Scientist: The target is a DUF2384 domain-containing protein from Hyphomicrobiales, possibly just one domain of it: MKTLLNRLSIATGIGDNAPDEPGARVGYRLARMSKAARQRAEALRRIAIEDLGSSERADRWLSERVPFLGHRRPIDMMHTRKGTAAVEHTLFNMRHGIYS

The starting binder is a nanobody, numbered sequentially along its chain: QVQLQESGGGLVQAGGSLRLSCAGSGRISDFSIVAWFRQAPGKEREFVSSIALEVNVTVYRDSVKGRFTIARDNAANAVYLQMNSLKPEDTAVYYCAALDRATRDLYWGQGTQVTVSS

Backbone model:
Amino acid sequence: MKTLLNRLSIATGIGDNAPDEPGARVGYRLARMSKAARQRAEALRRIAIEDLGSSERADRWLSERVPFLGHRRPIDMMHTRKGTAAVEHTLFNMRHGIYS
Amino acid sequence: QVQLQESGGGLVQAGGSLRLSCAGSGRISDFSIVAWFRQAPGKEREFVSSIALEVNVTVYRDSVKGRFTIARDNAANAVYLQMNSLKPEDTAVYYCAALDRATRDLYWGQGTQVTVSS
């Protein structure tokens, strides 16, 4: 269960003490997800990488506040099914024309 | 390969209604998102509406909000687009698209013509 995440309680909620740097925030959030949630989130991150052109661009988007998502950061909501579905839906609409 | 089929298109007078249906060779639960697009002659294909099936969340282009409804029909193993208060500007070929839940491949139907006369 716990390891070097030893400074951070896994039992606490997601969002607490998350780094501001995009790659670090994404890594922090993924590490605290259940196995099933992480698999879904990682699959969606791969789609974001393809759509946005690089892992750096994808992690930046996943870490910034997105107006369509109520100014929430996508990565902060991807630990739940509903949050992951909302982020996926947003990426789909970005790719297919509603925000382009 | 997944094959999608639209149905329900046709000719209708302005103010009328049509219901489009999108069904595939597999189960509708195999998709995470189903969407409708349309293309009028000489114009680029444009987004109309989408539904995230797992959570039943819907999005509409502004010009169809309040007139069109996208919904899942589990009994028919399909997604439909109910189009009310149709206008001549809604005339287009309507395409269903579905995003495979596992592979994230996007599959397209062949389209159904909707013609709205004044």
């Amino acid at each position: 269960m716990k390891t070097l995440l030893n400074r951070l309680s896994i039992a606490t909620g997601i969002g607490d003490n998350a780094p501001d740097e995009p790659g670090a925030r994404v890594g922090y959030r993924l590490a605290r997800m259940s196995k099933a949630a992480r698999q879904r989130a990682e699959a969606l991150r791969r789609i974001a990488i393809e759509d946005l052109g690089s892992s750096e661009r994808a992690d930046r988007w996943l870490s910034e506040r997105v107006p369509f998502l109520g100014h929430r950061r996508p990565i902060d909501m991807m630990h739940t099914r509903k949050g992951t579905a909302a982020v996926e839906h947003t990426l789909f609409n970005m790719r297919h024309g509603i925000y382009s | 390969q997944v094959q999608l089929q639209e149905s329900g298109g046709g000719l209708v007078q302005a103010g009328g209604s049509l219901r489009l249906s999108c069904a595939g060779s597999g189960r509708i639960s195999d998709f995470s998102i189903v969407a409708w697009f349309r293309q009028a002659p000489g114009k680029e294909r444009e987004f109309v509406s989408s539904i995230a099936l797992e959570v039943n969340v819907t999005v509409y282009r502004d010009s169809v909000k309040g007139r069109f409804t996208i919904a899942r029909d589990n009994a028919a193993n399909a997604v439909y687009l109910q189009m009310n208060s149709l206008k001549p500007e809604d005339t287009a070929v309507y395409y269903c698209a579905a995003l495979d839940r596992a592979t994230r491949d996007l599959y397209w139907g062949q389209g159904t013509q909707v013609t709205v006369s004044s």

Where do they meet?

Colleague: All structures and binding effects here are predicted, not measured. The site is mostly helical and centers on target E88, H89 and F92. Binder I33 in CDR1 rests against all three, while binder S32 and S50 hydrogen-bond to E88 and H89, respectively. The binder's framework residues F37 and F47 cover target F92, H96 and I98. CDR2 reaches target R81 and K82, and R104 in CDR3 meets target I47 and E88.

Scientist: With that design as the baseline, what does I33V+S50N+R104K+L106V do?

Colleague: It underperforms badly in silico, with no reliable pose. Valine shortens both the central I33 and L106, which grazes target F92 and H96. The binder also gives up the serine bonded to target H89 and the arginine paired with target E88. Any of these could matter.

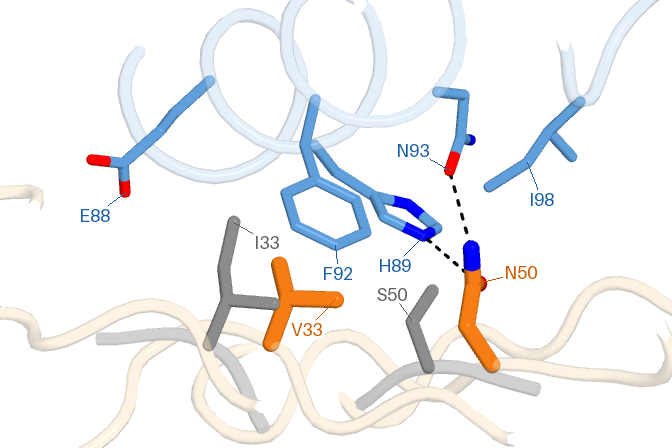
Binder changes S50N and I33V near target E88, H89 and F92, with old side chains gray, new ones orange and target residues blue. Each close-up shows one of several predicted models, with close polar atoms joined by dashes; the text counts only contacts that most of the models share.

Scientist: How about S32T+S50L+R101N+R104Y?

Colleague: That is predicted to diminish binding sharply, and no convincing complex emerges. Replacing CDR3's R101 removes a positive charge near target R81, which ought to help. However, leucine cannot hydrogen-bond to target H89, tyrosine cannot form a salt bridge with target E88, and threonine adds bulk where S32 bonds to E88.

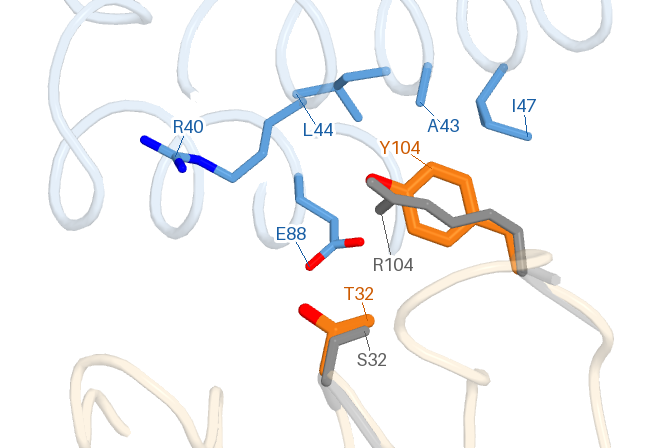
Binder changes R104Y and S32T, laid onto the baseline pose near target I47 and E88.

Scientist: What happens with S50T alone?

Colleague: It underperforms in silico. Threonine keeps this CDR2 position's hydrogen bond to target H89 and adds packing against H89 and F92, but binder F37 loses contact with F92. The extra methyl group may disturb a snug fit.

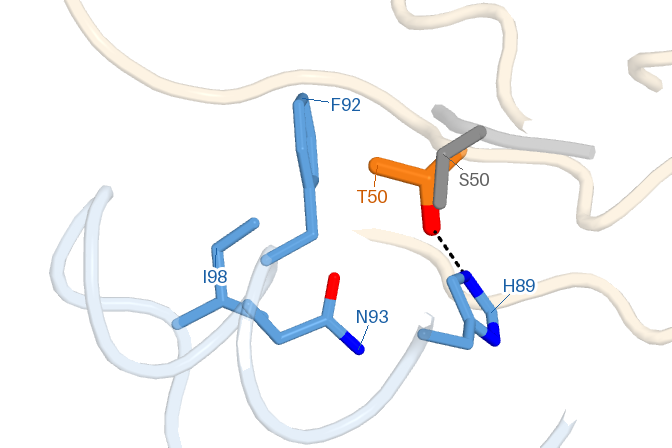
Binder change S50T near target H89, F92 and N93.

Scientist: And A52G+V55I, both in CDR2?

Colleague: The pair is predicted to boost binding and becomes the baseline. Where valine touches only target K82, the longer isoleucine also reaches A85 and A86, and binder E54 gains contact with A85. Glycine gives up most of alanine's contact with target H89. The added nonpolar packing is the likelier benefit, though neither change is tried alone.

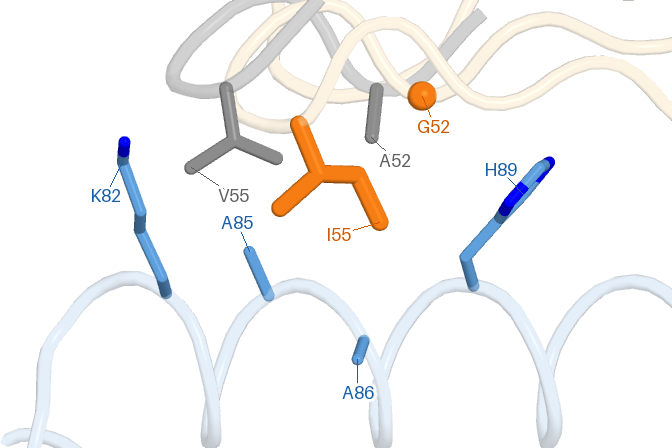
Binder changes V55I and A52G near target K82, A85, A86 and H89.

Scientist: How does S50V+R104N fare?

Colleague: It is predicted to be very harmful, leaving no dependable pose. In this baseline, binder S50 hydrogen-bonds to target N93 as well as H89, and valine's side chain can do neither. Asparagine lacks the charge and length that let binder R104 pair with target E88 and lie against I47.

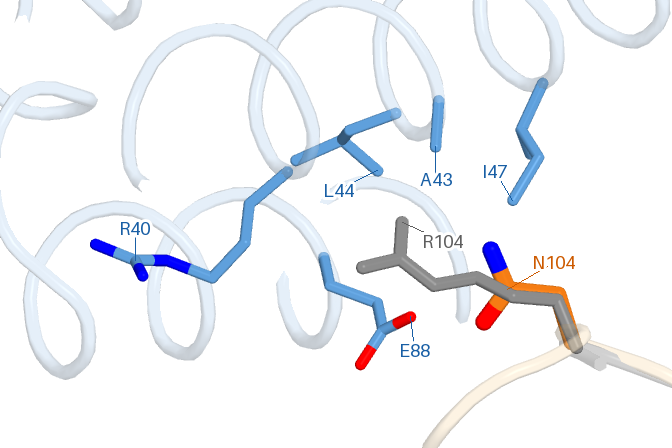
Binder change R104N, laid onto the baseline pose near target I47 and E88.

Scientist: What about I33F+G52D?

Colleague: This trial underperforms heavily in silico, and its placement on the target is uncertain. An aromatic ring replaces the isoleucine fitted against target E88, H89 and F92, while a charged side chain replaces the glycine beside H89. Crowding is plausible at either spot.

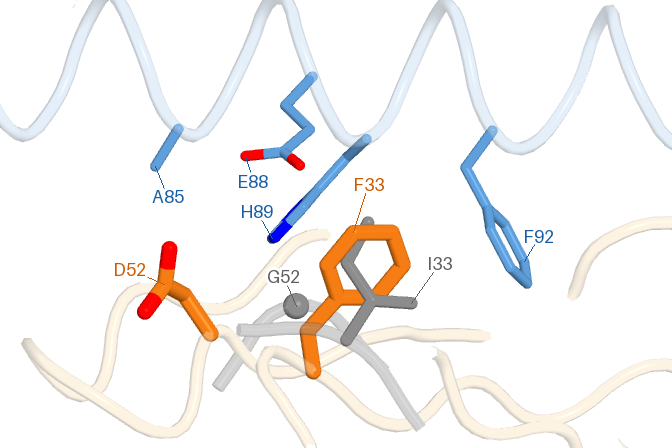
Binder changes I33F and G52D near target E88, H89 and F92.

Scientist: What comes of G52A+E54L+T58Q+D105P?

Colleague: It outperforms the baseline in silico, and all four changes carry forward. Alanine restores packing on target H89. Leucine sacrifices the salt bridge with target R81 but lies against R81, K82 and A85, probably exploiting the nonpolar stems of those long basic side chains. Binder Q58 only brushes H89, and position 105 makes no lasting contact before or after.

Elsewhere, binder S50 gains packing on target F92 and binder V59 on H89, while binder R104 loses its bridge to target E88. No single change can take the credit.

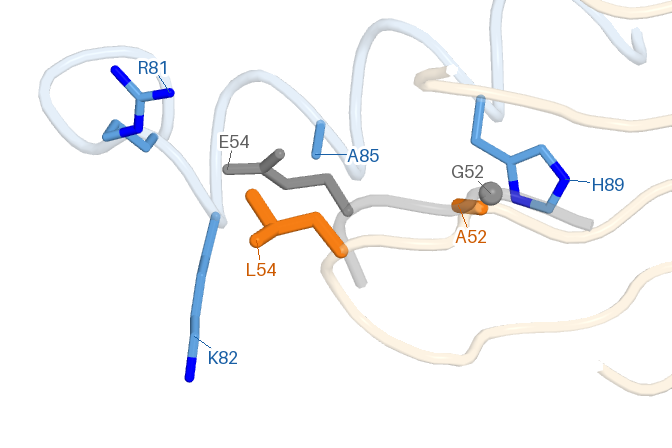
Binder changes E54L and G52A near target R81, K82, A85 and H89.

Scientist: What does S50D do by itself?

Colleague: Predicted binding diminishes greatly. Aspartate keeps the hydrogen bonds to target H89 and N93 and the packing on F92, and adds packing on H89, so the contacts don't explain the drop. Burying a negative charge there may be costly.

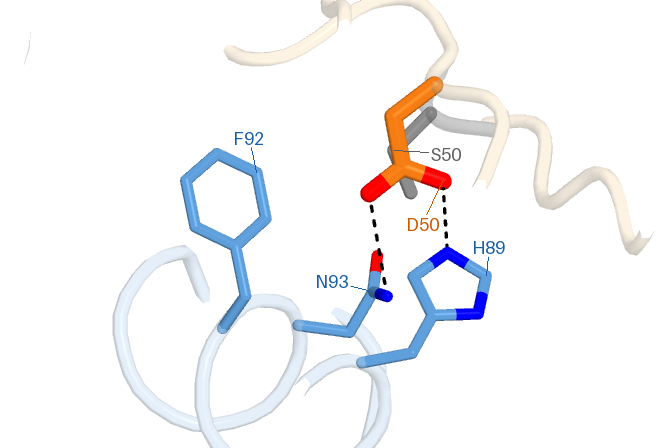
Binder change S50D near target H89, F92 and N93.

Scientist: And D100L, in CDR3?

Colleague: It is predicted to be helpful and joins the baseline. Aspartate has no stable target contact, and leucine merely skims target E88. The gains lie nearby: binder A102 packs against target A43, and binder R104 packs against target E50 and forms a salt bridge with D51. The change may reposition the loop, or remove a negative charge unwelcome near an acidic surface.

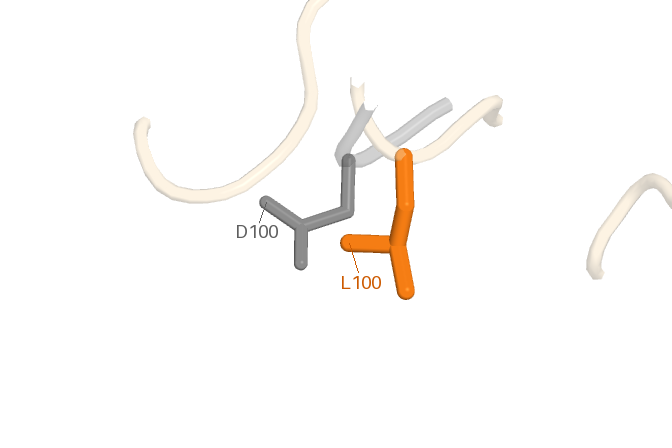
Binder change D100L, with no target residue close enough to be drawn.

Scientist: How does S32R+S50L+L54W+L99G compare?

Colleague: It underperforms by a wide margin in silico, without a trustworthy pose. Both binder serines that hydrogen-bond to the central helix are replaced. Tryptophan adds bulk where leucine fits against target R81, K82 and A85, and glycine removes a side chain lightly touching target E88 and F92. Their effects can't be separated.

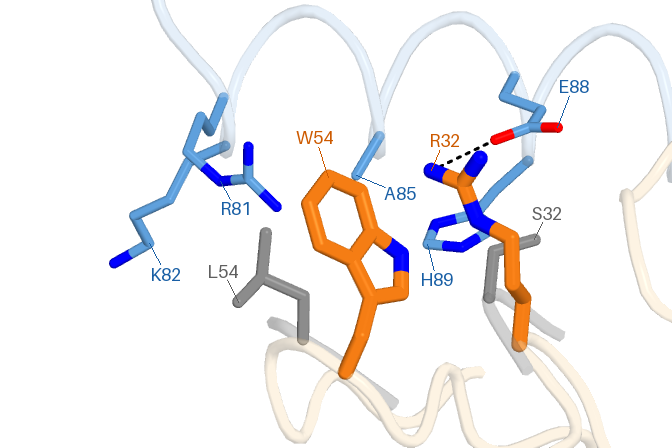
Binder changes L54W and S32R near target R81, K82, A85 and E88.

Scientist: What about R104K alone?

Colleague: It is predicted to be harmless, ranking about level, so the baseline keeps arginine. Both side chains pack against target I47 and E50 and form salt bridges with E50 and D51, despite the nearby positive charge of target R95. Lysine also packs against R95. A long, positive side chain seems sufficient in this setting.

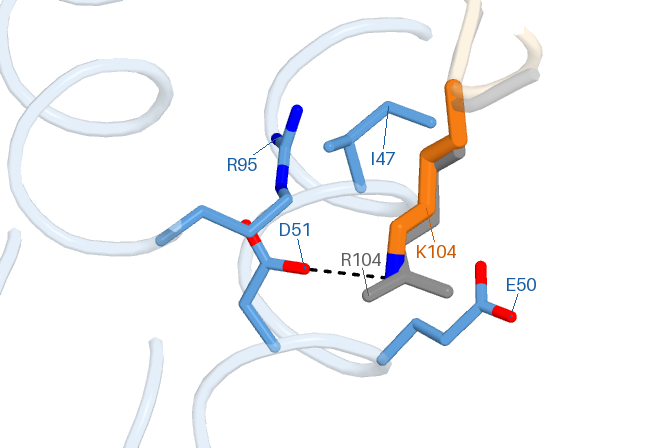
Binder change R104K near target I47, E50, D51 and R95.

Scientist: And S50R+L106M?

Colleague: Those are predicted to diminish binding severely, and no credible pose is found. Arginine probably overfills the space serine occupies among target H89, F92 and N93. Methionine also replaces a CDR3 leucine that now rests on F92, so it may contribute.

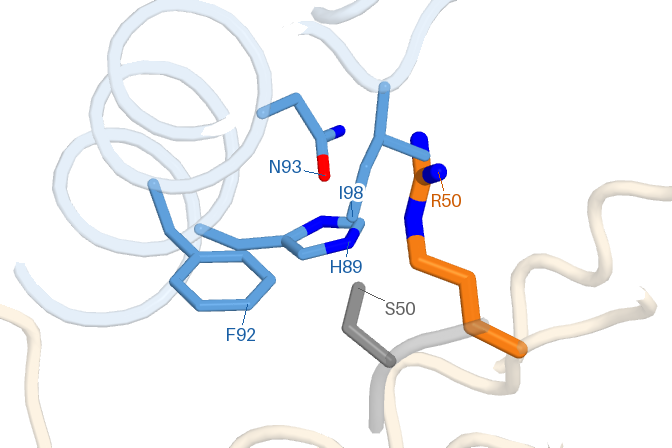
Binder change S50R near target H89, F92 and N93.

Scientist: What is the outcome for A52V+L54K?

Colleague: The prediction is strongly harmful, with the binding arrangement left unresolved. Valine may be too wide where alanine meets target H89. Lysine replaces the leucine against target R81 and K82, potentially bringing like charges together.

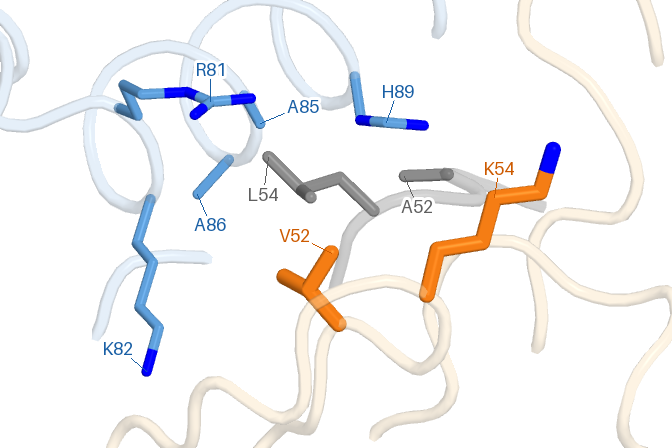
Binder changes L54K and A52V near target R81, K82 and H89.

Scientist: How about S32N+S50I+Q58S+L100D?

Colleague: In silico it greatly underperforms and yields no firm pose. Isoleucine removes the hydroxyl bonded to target H89 and N93, and L100D undoes a change predicted to help. Asparagine alters the binder's hydrogen-bond partner for target E88, while Q58S shortens a side chain only marginally in touch with H89.

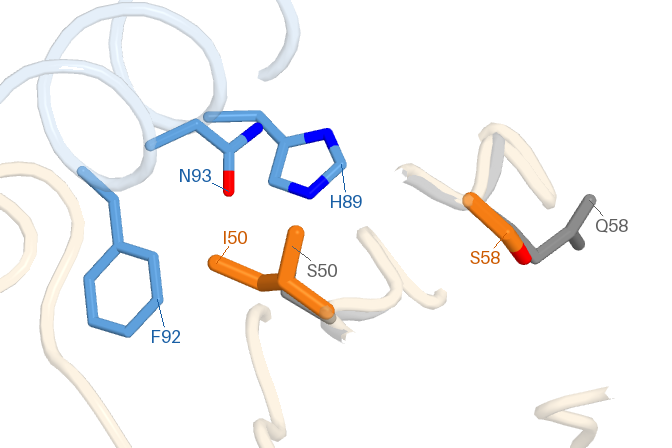
Binder changes S50I and Q58S, laid onto the baseline pose near target H89, F92 and N93.

Scientist: What does I55Y+R104N do?

Colleague: It is predicted to diminish binding substantially. Tyrosine keeps only target A85 from isoleucine's contacts with K82, A85 and A86. Asparagine makes no sustained contact, forfeiting the salt bridges with target E50 and D51. Binder L54 comes away from target R81 and A85, and binder S50 from F92. Binder L99 and A102 gain packing on target E88, apparently too little to offset losses on both flanks.

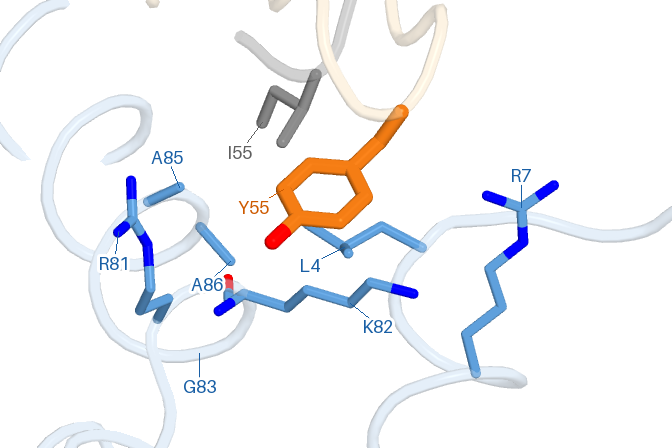
Binder change I55Y near target K82, A85 and A86.

Scientist: And Q58L+L99F?

Colleague: The pair underperforms markedly in silico. Binder Q58's light touch on target H89 disappears, as does L99's on E88 and F92. Binder A102, R104 and L106 also lose packing on target A43, E50 and F92, respectively. Those losses all lie in CDR3, suggesting that phenylalanine displaces the loop, though Q58L could share the blame.

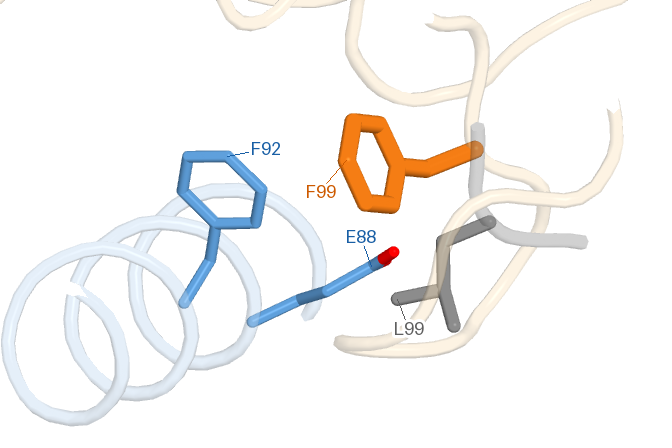
Binder change L99F near target E88 and F92.

Scientist: Which design is best overall?

Colleague: The one carrying E54L+V55I+T58Q+D100L+D105P, with position 52 back at alanine. It far outperforms the starting design in silico, and its interface is predicted with confidence: QVQLQESGGGLVQAGGSLRLSCAGSGRISDFSIVAWFRQAPGKEREFVSSIALLINVQVYRDSVKGRFTIARDNAANAVYLQMNSLKPEDTAVYYCAALLRATRPLYWGQGTQVTVSS

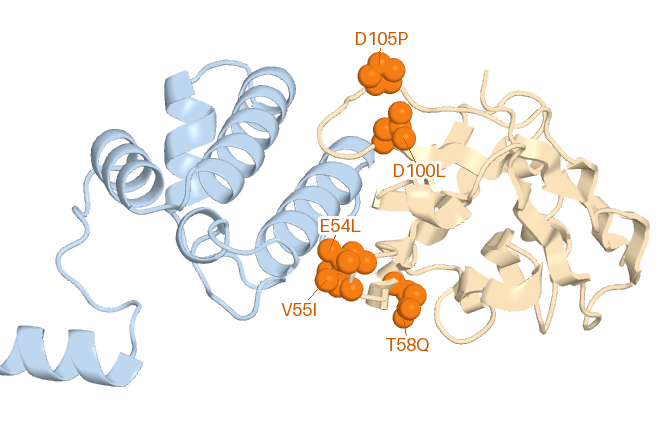
The whole final complex, with the target pale blue, the binder pale orange and side chains that differ from the start as orange spheres.

Scientist: So what does this target want from a binder?

Colleague: The predictions favor a close, largely nonpolar fit around target H89 and F92, supplied by binder I33, A35, F37, A52, V59 and L106, with binder F47 covering target H96 and I98. Binder S32 and the backbone of A102 hydrogen-bond to target E88. Binder position 50 favors serine, which is small, neutral and able to bond to target H89 and N93. Every variant replacing it fares worse, including threonine and aspartate tried alone.

On one flank, the predictions favor medium-sized aliphatic side chains, binder L54 and I55, against the target patch of R81, K82, A85 and A86. On the other, they favor arginine or lysine at binder position 104, reaching target E50 and D51. Leucine is preferred to aspartate at binder position 100, apparently for its influence on the loop.

They argue against bulk or charge at binder position 50. Larger residues than alanine at 52, aromatic rings at 33, 54, 55 or 99, and an uncharged residue at 104 also look risky, though that evidence comes only from combined changes.